The target is an HPt domain-containing protein from an unclassified Duganella, possibly just one domain of it.

Target sequence: MATPVDPAFHDRLQVLRDKYAASVPERMAAIRDALVLCQGSLIPSHIEQLHHALHSVAGSAGSFGLAPLGDEARRIEQMVRGVLEAGAPWFGIEAAIHTLLQWADKDFGAGKIAAHD

Starting antibody Fv, numbered sequentially along each chain: VH: EVQLQESGPSLVKPSQTLSLTCSVTGDSITRGYWSWIRKFPGNKLEYMGYISYSGSTNYHPSLKSRISITRDTSKNQYYLQLNSVTTEDTATYYCARYPFAYWGQGTSVTVSS VL: DIVLTQSPATLSVTPGDSVSLSCRASQSVSSSLHWYQQKSHESPRLLIKYASTRESGIPSRFSGSGSGTDFTLSINSVETEDFGMYFCQQIFTEPFTFGGGTKLEIK

In silico complex, binder last:
């Protein structure tokens, strides 16, 4: 069905954004699980799984109105890529992820990651 | 830019140990993951294993009983030792850094009586 | 170990032809698959990383597609410098296995 009425189009966009926001806990769980793999053994395949989980959020969150979440995921993703591609130290990545996870959990209790907070 | 260069003997006798050196410039081997890969006659590539930034190793299961990868961080070099070689170990040996955008030029090793 | 099967083993073409090379994995490797070119007496050259991302400096006639178990390297309008061996490699899990290769040769 085409979008013949502006109000109906706005409602459909909001439904998509709400769906994405509802998926954030699952996306954070994927990042947490991949971090646990790295903590058990810091090998390239585990680090790649962490990279993929961060990349997924970095590539999508901004499109659904959660740019701060996407931007922070992108920042951490670049740190992880540095470990894989440039041999950058792992130092600081766990703390950054724990901060991201705490922030997302706090904000998704209220159903949003605020762009203005 | 990272550069890798293999060195070592071109001829090894069966039952002996093959020992190769990878000399690295442009970055420290205390960063990243540093691999050995070989290409057999007939153009088949085999990933052999790596030594990590911390000195930990991971080996292809088929080679685990015969392979050792070690390093000397003061020389910025890492090494391959392959024990009990046979003619089937005849190959070109490459050093490479994960995720394999950077390779050495390769060194040809023949195992022959 | 994850086995990568490349087909065809040899592909004979005339410059200007467009070709597709196949790589099939014995289990899913997600998008963690790289493509390499290797010419005689040279080291492998990374062409495509993570199934579809061209490495810097690689001509746009090279492209990659696929995920899971089925992957394709495409070369639009083959040039004379493109002849040589092509390998796929999975970096999903250790050991990081290679395919058996496809030889691209002049018809």
């Amino acid at each position: 069905m085409a979008t013949p009425v502006d109000p109906a189009f706005h409602d459909r966009l909001q439904v998509l954004r709400d769906k994405y926001a509802a998926s954030v806990p699952e996306r954070m769980a994927a990042i947490r699980d991949a971090l646990v793999l790295c903590q058990g053994s810091l090998i390239p395949s585990h680090i790649e799984q962490l990279h993929h989980a961060l990349h997924s959020v970095a590539g999508s969150a901004g499109s659904f109105g959660l740019a701060p979440l996407g931007d922070e995921a992108r920042r951490i993703e670049q740190m992880v890529r540095g470990v894989l591609e440039a041999g950058a130290p792992w130092f600081g990545i766990e703390a950054a992820i724990h901060t991201l996870l705490q922030w997302a959990d706090k904000d998704f209790g209220a159903g949003k990651i605020a762009a203005h907070d | 830019e990272v550069q890798l260069q293999e060195s070592g003997p071109s001829l090894v006798k069966p039952s002996q140990t093959l020992s190769l050196t990878c000399s690295v410039t442009g970055d420290s081997i205390t960063r990243g993951y540093w691999s050995w890969i070989r290409k057999f006659p007939g153009n088949k590539l085999e990933y052999m294993g790596y030594i990590s930034y911390s000195g930990s190793t991971n080996y292809h299961p088929s080679l685990k009983s015969r392979i050792s990868i070690t390093r000397d961080t003061s020389k910025n070099q890492y090494y391959l030792q392959l024990n009990s070689v046979t003619t089937e170990d005849t190959a070109t040996y490459y050093c490479a850094r994960y995720p394999f955008a950077y390779w050495g030029q390769g060194t040809s090793v023949t195992v022959s009586s | 170990d994850i086995v990568l099967t490349q087909s065809p083993a040899t592909l004979s073409v005339t410059p200007g032809d467009s070709v597709s090379l196949s790589c099939r994995a014995s289990q899913s490797v997600s998008s963690s698959l790289h493509w390499y070119q290797q010419k005689s007496h040279e080291s492998p050259r990374l062409l495509i990383k993570y199934a579809s991302t061209r490495e810097s400096g690689i001509p746009s006639r090279f492209s990659g597609s696929g995920s899971g178990t089925d992957f394709t390297l495409s070369i639009n309008s083959v040039e004379t410098e493109d002849f040589g061996m092509y390998f796929c490699q999975q970096i999903f899990t250790e050991p990081f296995t290679f395919g058996g290769g496809t030889k691209l040769e002049i018809k």

All structures and binding effects here are model predictions, and experiments might show something different.

## Design 1

Heavy-chain D27W + light-chain I91H is predicted to be harmful. In the template, the best design so far, Asp27 in CDR-H1 only grazes the target's Ala86, and Ile91 in CDR-L3 grazes its Glu48. With both replaced by rings, the model cannot place the antibody confidently, so the cause is unclear.

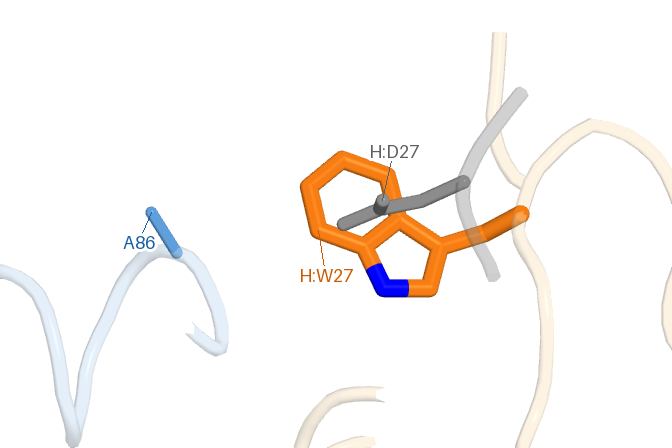
Heavy-chain D27W near target Ala86, with the old side chain gray, the new one orange and the target blue. Only one of the repeated predictions is pictured each time, with dashes for its possible hydrogen bonds; the text goes by what most predictions agree on, which may be fewer bonds.

## Design 2

Heavy-chain G32L + Y33A is predicted to impair binding severely. Tyr33 in CDR-H1 hydrogen-bonds to the backbone of target Leu42 and rests against Pro44 and Ile47, a reach alanine lacks. Leucine also adds bulk where Gly32 skims target Gly87. Either could explain why no reliable complex emerges.

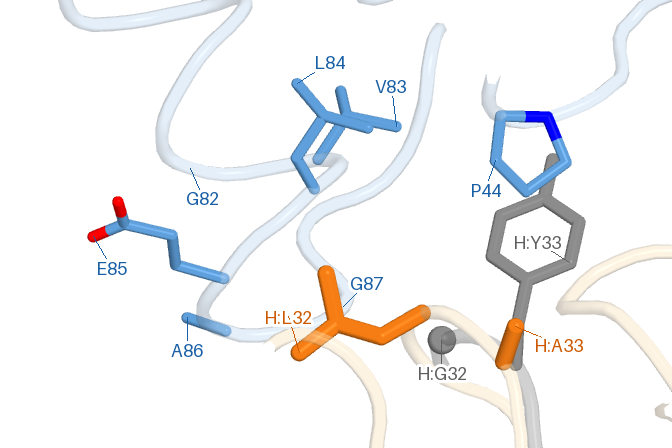
Heavy-chain G32L + Y33A, laid onto the template's pose, near target Pro44 and Gly82 to Gly87.

## Design 3

With heavy-chain Y53K, the antibody is much less likely to bind, by the model. Tyr53 in CDR-H2 lies against target Leu42, and the variant has no dependable pose. A flexible, charged lysine is probably a poor substitute for a ring beside this hydrophobic loop residue.

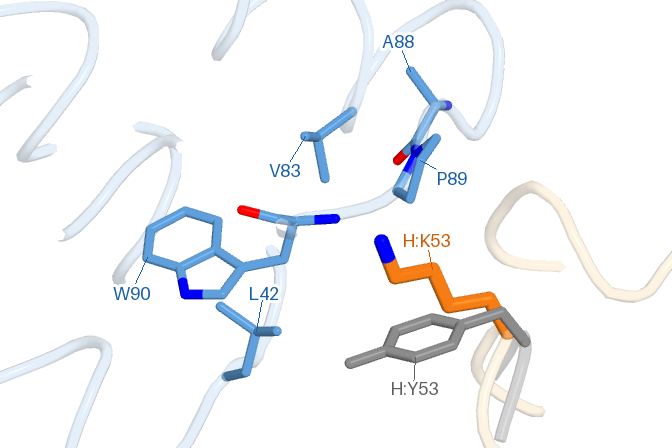
Heavy-chain Y53K, laid onto the template's pose, near target Leu42, Val83 and Trp90.

## Design 4

Heavy-chain Y53Q + light-chain T93I is far inferior by the score, and its placement is uncertain. The ring against target Leu42 is again removed, though the replacement of Thr93, a CDR-L3 residue that brushes target Ser45, may also contribute.

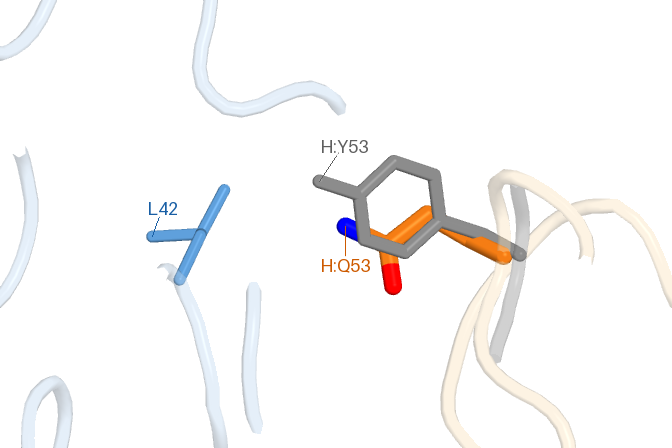
Heavy-chain Y53Q, laid onto the template's pose, beside target Leu42.

## Design 5

Heavy-chain G32D + Y53F is predicted to be very harmful, leaving no trustworthy pose. Phenylalanine keeps the ring that meets target Leu42 and drops only the hydroxyl. Suspicion therefore falls on the charged side chain introduced near target Gly87, but the two effects cannot be separated.

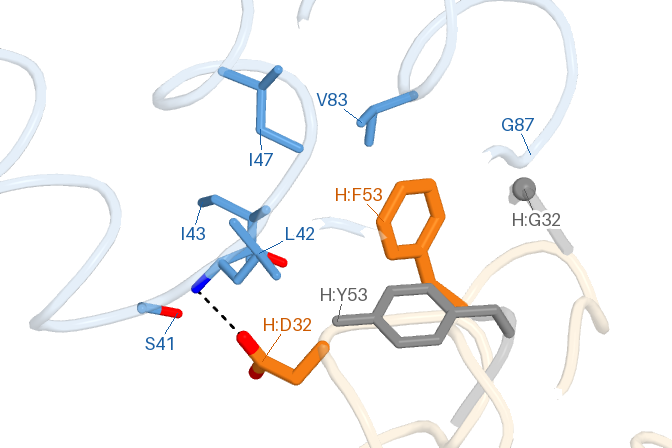
Heavy-chain G32D + Y53F near target Leu42, Ile43, Val83 and Gly87.

## Design 6

Heavy-chain R31S + Y50S makes binding much less likely, by the model. Arg31 in CDR-H1 leans on target Gly87, and Tyr50 in CDR-H2 on Pro44. Serines are probably too short to cover either, and the complex is no longer confidently modelled.

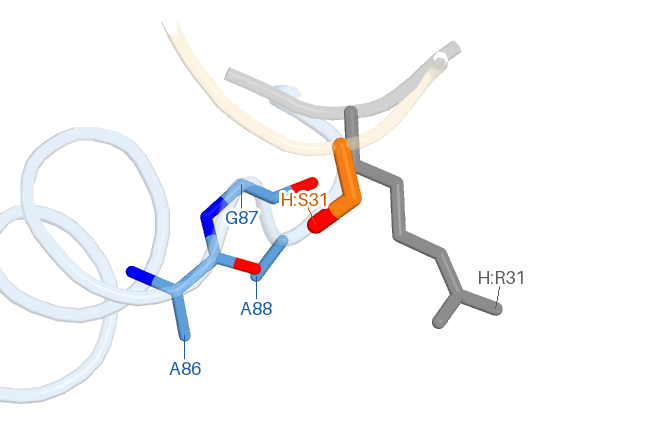
Heavy-chain R31S, laid onto the template's pose, near target Ala86, Gly87 and Ala88.

## Design 7

Light-chain S30L + Y50R is predicted to improve binding greatly. Ser30 in CDR-L1 has no steady partner, whereas leucine reaches target His52. In CDR-L2, Tyr50 touches and hydrogen-bonds to target Glu48, whereas arginine forms salt bridges with both Glu48 and Glu85.

Light-chain Ser32 and Ile91 also settle against Glu48, with Ser32 adding a hydrogen bond, while heavy-chain Tyr98 loses its own bond to that residue. Charge pairing and added packing are both plausible contributors. This design becomes the template.

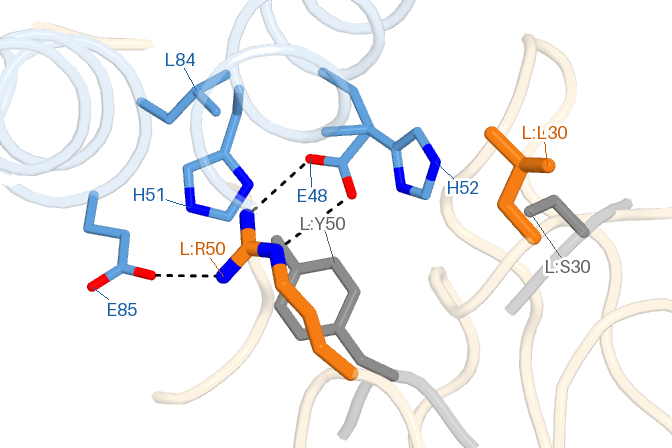
Light-chain S30L + Y50R with target Glu48, His52 and Glu85.

## Design 8

Light-chain L30G + E94D is inferior by the score. Glycine gives up most of the contact with target His52. Glu94 in CDR-L3 sits against target Ser45 and hydrogen-bonds to both its side chain and backbone, but the shorter aspartate keeps only the side-chain bond.

Light-chain Phe92 gains contacts with target Gln49 and His52, apparently too little to offset these losses and others at Ile43, Pro44 and Gly87.

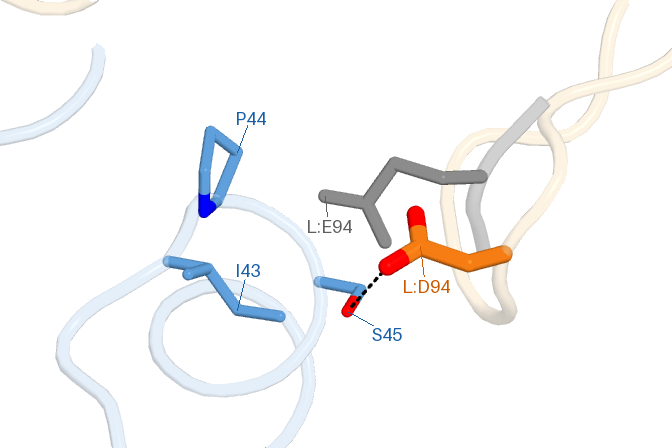
Light-chain E94D beside target Ile43, Pro44 and Ser45.

## Design 9

Light-chain S32Y + E94I is predicted to impair binding sharply, and no convincing pose remains. Both replacements disturb hydrogen-bonding residues. Tyrosine may be awkward where Ser32 in CDR-L1 meets target Glu48, and the isoleucine side chain cannot bond to Ser45.

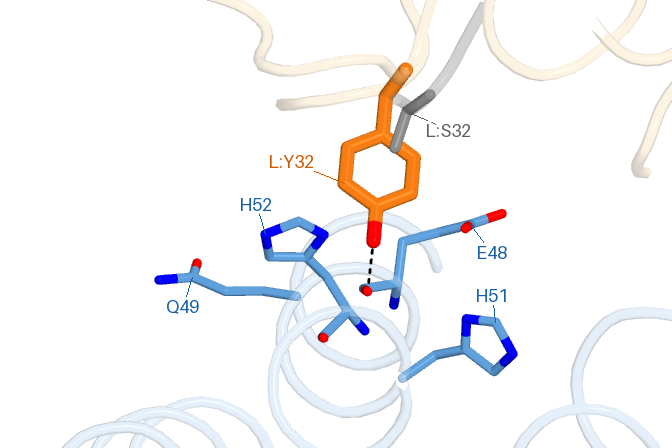
Light-chain S32Y near target Glu48, Gln49, His51 and His52.

## Design 10

Heavy-chain R31M + Y33L is much less likely to bind, by the model. In this template, Arg31 hydrogen-bonds to the backbone of target Ala86, and Tyr33 bonds to that of Leu42 while covering Ile43 and Pro44. The variant cannot be placed reliably, suggesting that hydrophobic side chains alone are not enough here.

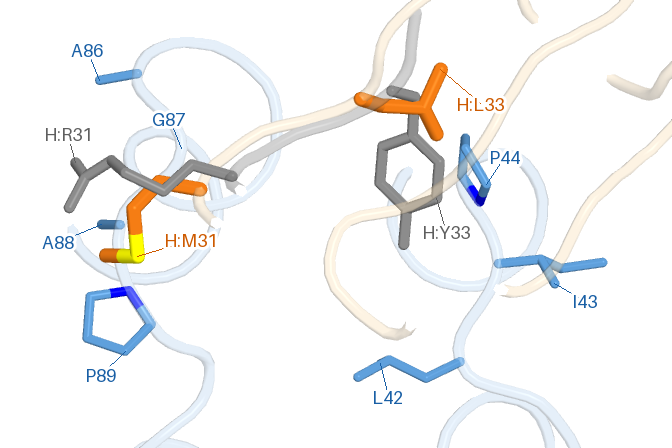
Heavy-chain R31M + Y33L near target Leu42 to Pro44 and Ala86 to Pro89.

## Design 11

Heavy-chain Y33W is predicted to be helpful. Tryptophan gives up the hydrogen bond to target Leu42, but keeps Ile43 and Pro44 and extends to Ile47 and Val83. Broad aromatic coverage of this hydrophobic patch seems to be worth more than the bond. Light-chain Lys49 also gains a salt bridge with target Glu85. Trp33 is carried forward.

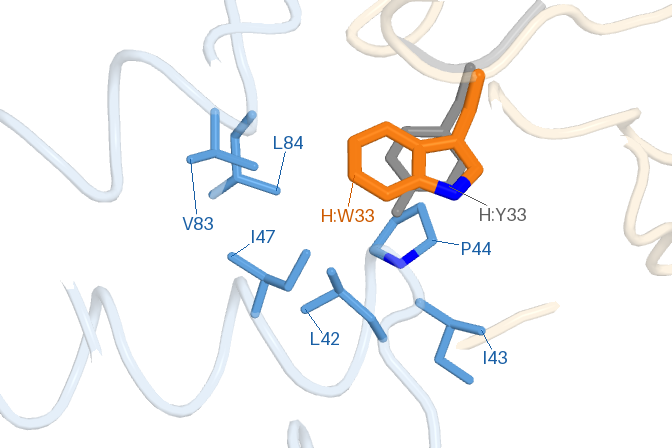
Heavy-chain Y33W against target Ile43, Pro44, Ile47 and Val83.

## Design 12

Light-chain S32K + R50Y is predicted to be harmless, with no real gain. Arg50 bridges target Glu48 and Glu85 and touches His51, though it lies near the like-charged Arg81. Tyrosine trades this for packing and a hydrogen bond at Glu48, contacts that heavy-chain Tyr98 also regains.

Meanwhile, Lys32 supplies a salt bridge to Glu48 and hydrogen-bonds to its backbone and to His51. The positive charge can apparently come from either position. The template stays.

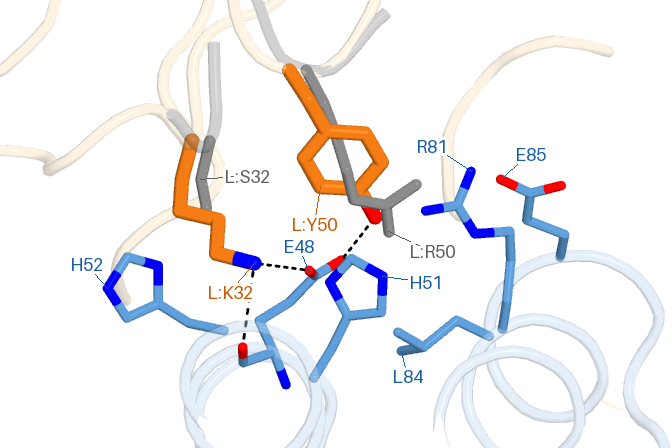
Light-chain S32K + R50Y with target Glu48, His51, Arg81 and Glu85.

## Design 13

Heavy-chain P99L + light-chain K49G leaves predicted binding about the same. Leucine in CDR-H3 keeps proline's contact with target Glu85 and adds Leu84. Glycine removes the salt bridge from framework Lys49 to Glu85, and heavy-chain Trp33 slips off target Ile43. These changes may cancel or each matter little, and neither replacement is kept.

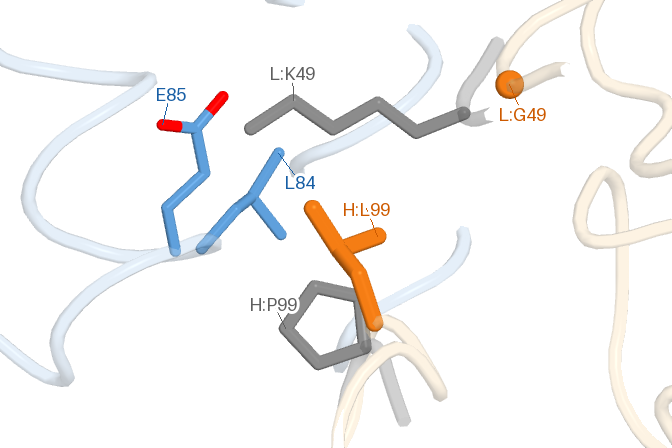
Heavy-chain P99L + light-chain K49G near target Leu84 and Glu85.

## Design 14

Heavy-chain Y98N + P99S is superior by the score. Tyr98 in CDR-H3 lies against target Pro44 and Leu84, whereas asparagine only brushes Pro44. Serine touches Glu85, as proline does. The contacts do not explain the gain, although a less bulky, more flexible loop might seat more easily. Both replacements enter the template.

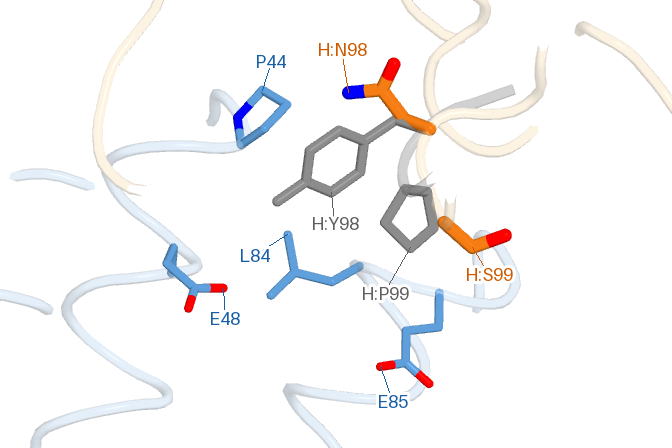
Heavy-chain Y98N + P99S near target Pro44, Glu48, Leu84 and Glu85.

## Design 15

Light-chain F92A + E94I is predicted to be very harmful. Phe92 in CDR-L3 only skims target Ser45 and Gln49, and alanine still skims Ser45. Isoleucine lies against Ile43 and Ser45 but loses both of glutamate's hydrogen bonds. That loss is the likelier cause, consistent with designs 8 and 9, though position 94 is never changed alone.

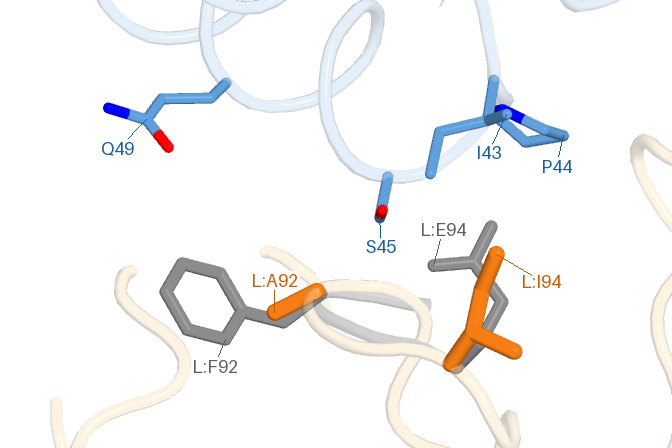
Light-chain F92A + E94I with target Ile43, Ser45 and Gln49.

## Design 16

Heavy-chain W33F + light-chain S32N is predicted to impair binding markedly. Phenylalanine keeps target Pro44 and Ile47 but falls short of Val83. Asparagine loses serine's hydrogen bond to target Glu48 and scarcely touches it. Light-chain Glu94 also stops packing against Ser45, so several parts of the interface loosen together.

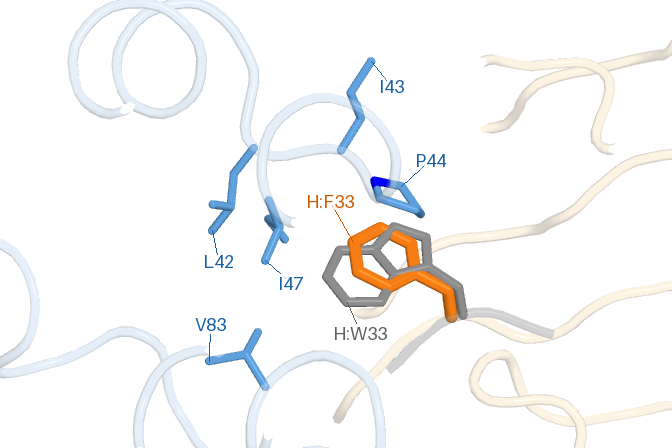
Heavy-chain W33F near target Pro44, Ile47 and Val83.

## Design 17

With light-chain L30S + S32N, binding is far less likely, by the model, and the pose is uncertain. The replacements remove the leucine on target His52 and the serine bonded to Glu48. Sharing Asn32 with design 16 makes that residue a suspect, without clearing Ser30.

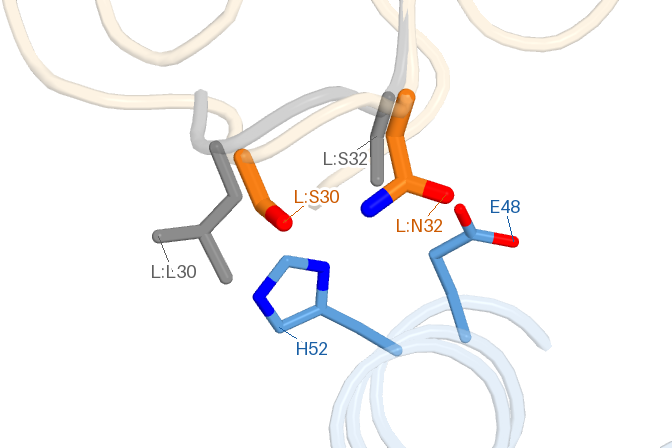
Light-chain L30S + S32N, laid onto the template's pose, near target Glu48 and His52.

## Design 18

Heavy-chain Y53H is predicted to be harmless but brings no benefit, so the template stays. Tyr53 now only grazes target Leu42, and histidine has no steady contact. The contrast with lysine in design 3 may mean that a ring is preferred, or that this template depends less on the position.

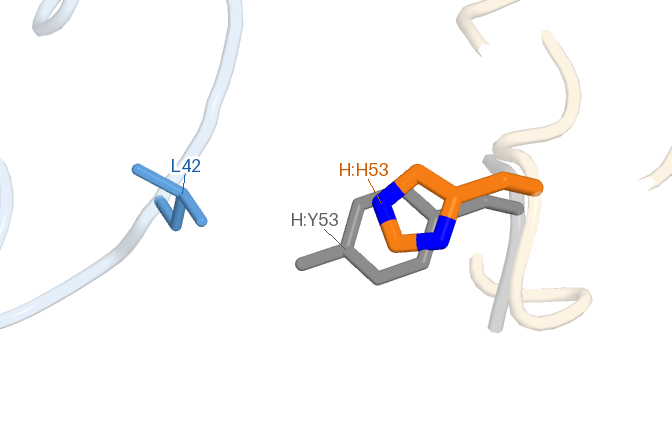
Heavy-chain Y53H beside target Leu42.

## What the predictions favor

The best overall is design 14, which carries heavy-chain Y33W + Y98N + P99S and light-chain S30L + Y50R. It has a confidently modelled interface and is predicted to bind far better than the starting antibody.

Its sequence: VH: EVQLQESGPSLVKPSQTLSLTCSVTGDSITRGWWSWIRKFPGNKLEYMGYISYSGSTNYHPSLKSRISITRDTSKNQYYLQLNSVTTEDTATYYCARNSFAYWGQGTSVTVSS VL: DIVLTQSPATLSVTPGDSVSLSCRASQSVLSSLHWYQQKSHESPRLLIKRASTRESGIPSRFSGSGSGTDFTLSINSVETEDFGMYFCQQIFTEPFTFGGGTKLEIK

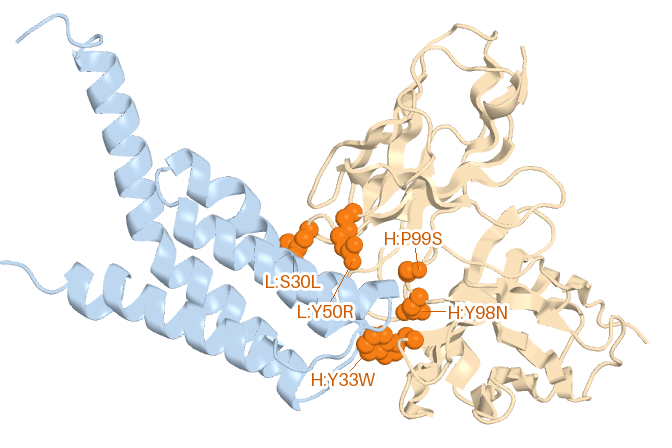
The whole final complex, with the target pale blue, the antibody pale orange and side chains that differ from the start as orange spheres.

On the target's hydrophobic patch of Pro44, Ile47 and Val83, the predictions favor a large aromatic residue. Tryptophan at heavy-chain 33 is the only gain traced to a single replacement, and heavy-chain Tyr50 and light-chain Phe96 also cover Pro44.

The target's helical Glu48 and Glu85 suit positive partners, here light-chain Arg50 and Lys49. Glu48 also takes a hydrogen bond from light-chain Ser32, and the Glu85 backbone takes one from heavy-chain Arg97. Target Ser45 appears to prefer a polar side chain long enough for two hydrogen bonds, such as light-chain Glu94. At the edges, light-chain Leu30 covers target His52 and heavy-chain Arg31 covers Gly87, while small polar residues serve at heavy-chain 98 and 99.

The predictions argue against lysine at heavy-chain 53. On evidence from paired replacements only, they also discourage smaller side chains at heavy-chain 33, replacing heavy-chain Arg31 or Gly32, asparagine or tyrosine at light-chain 32, and shortening light-chain Glu94 or making it hydrophobic.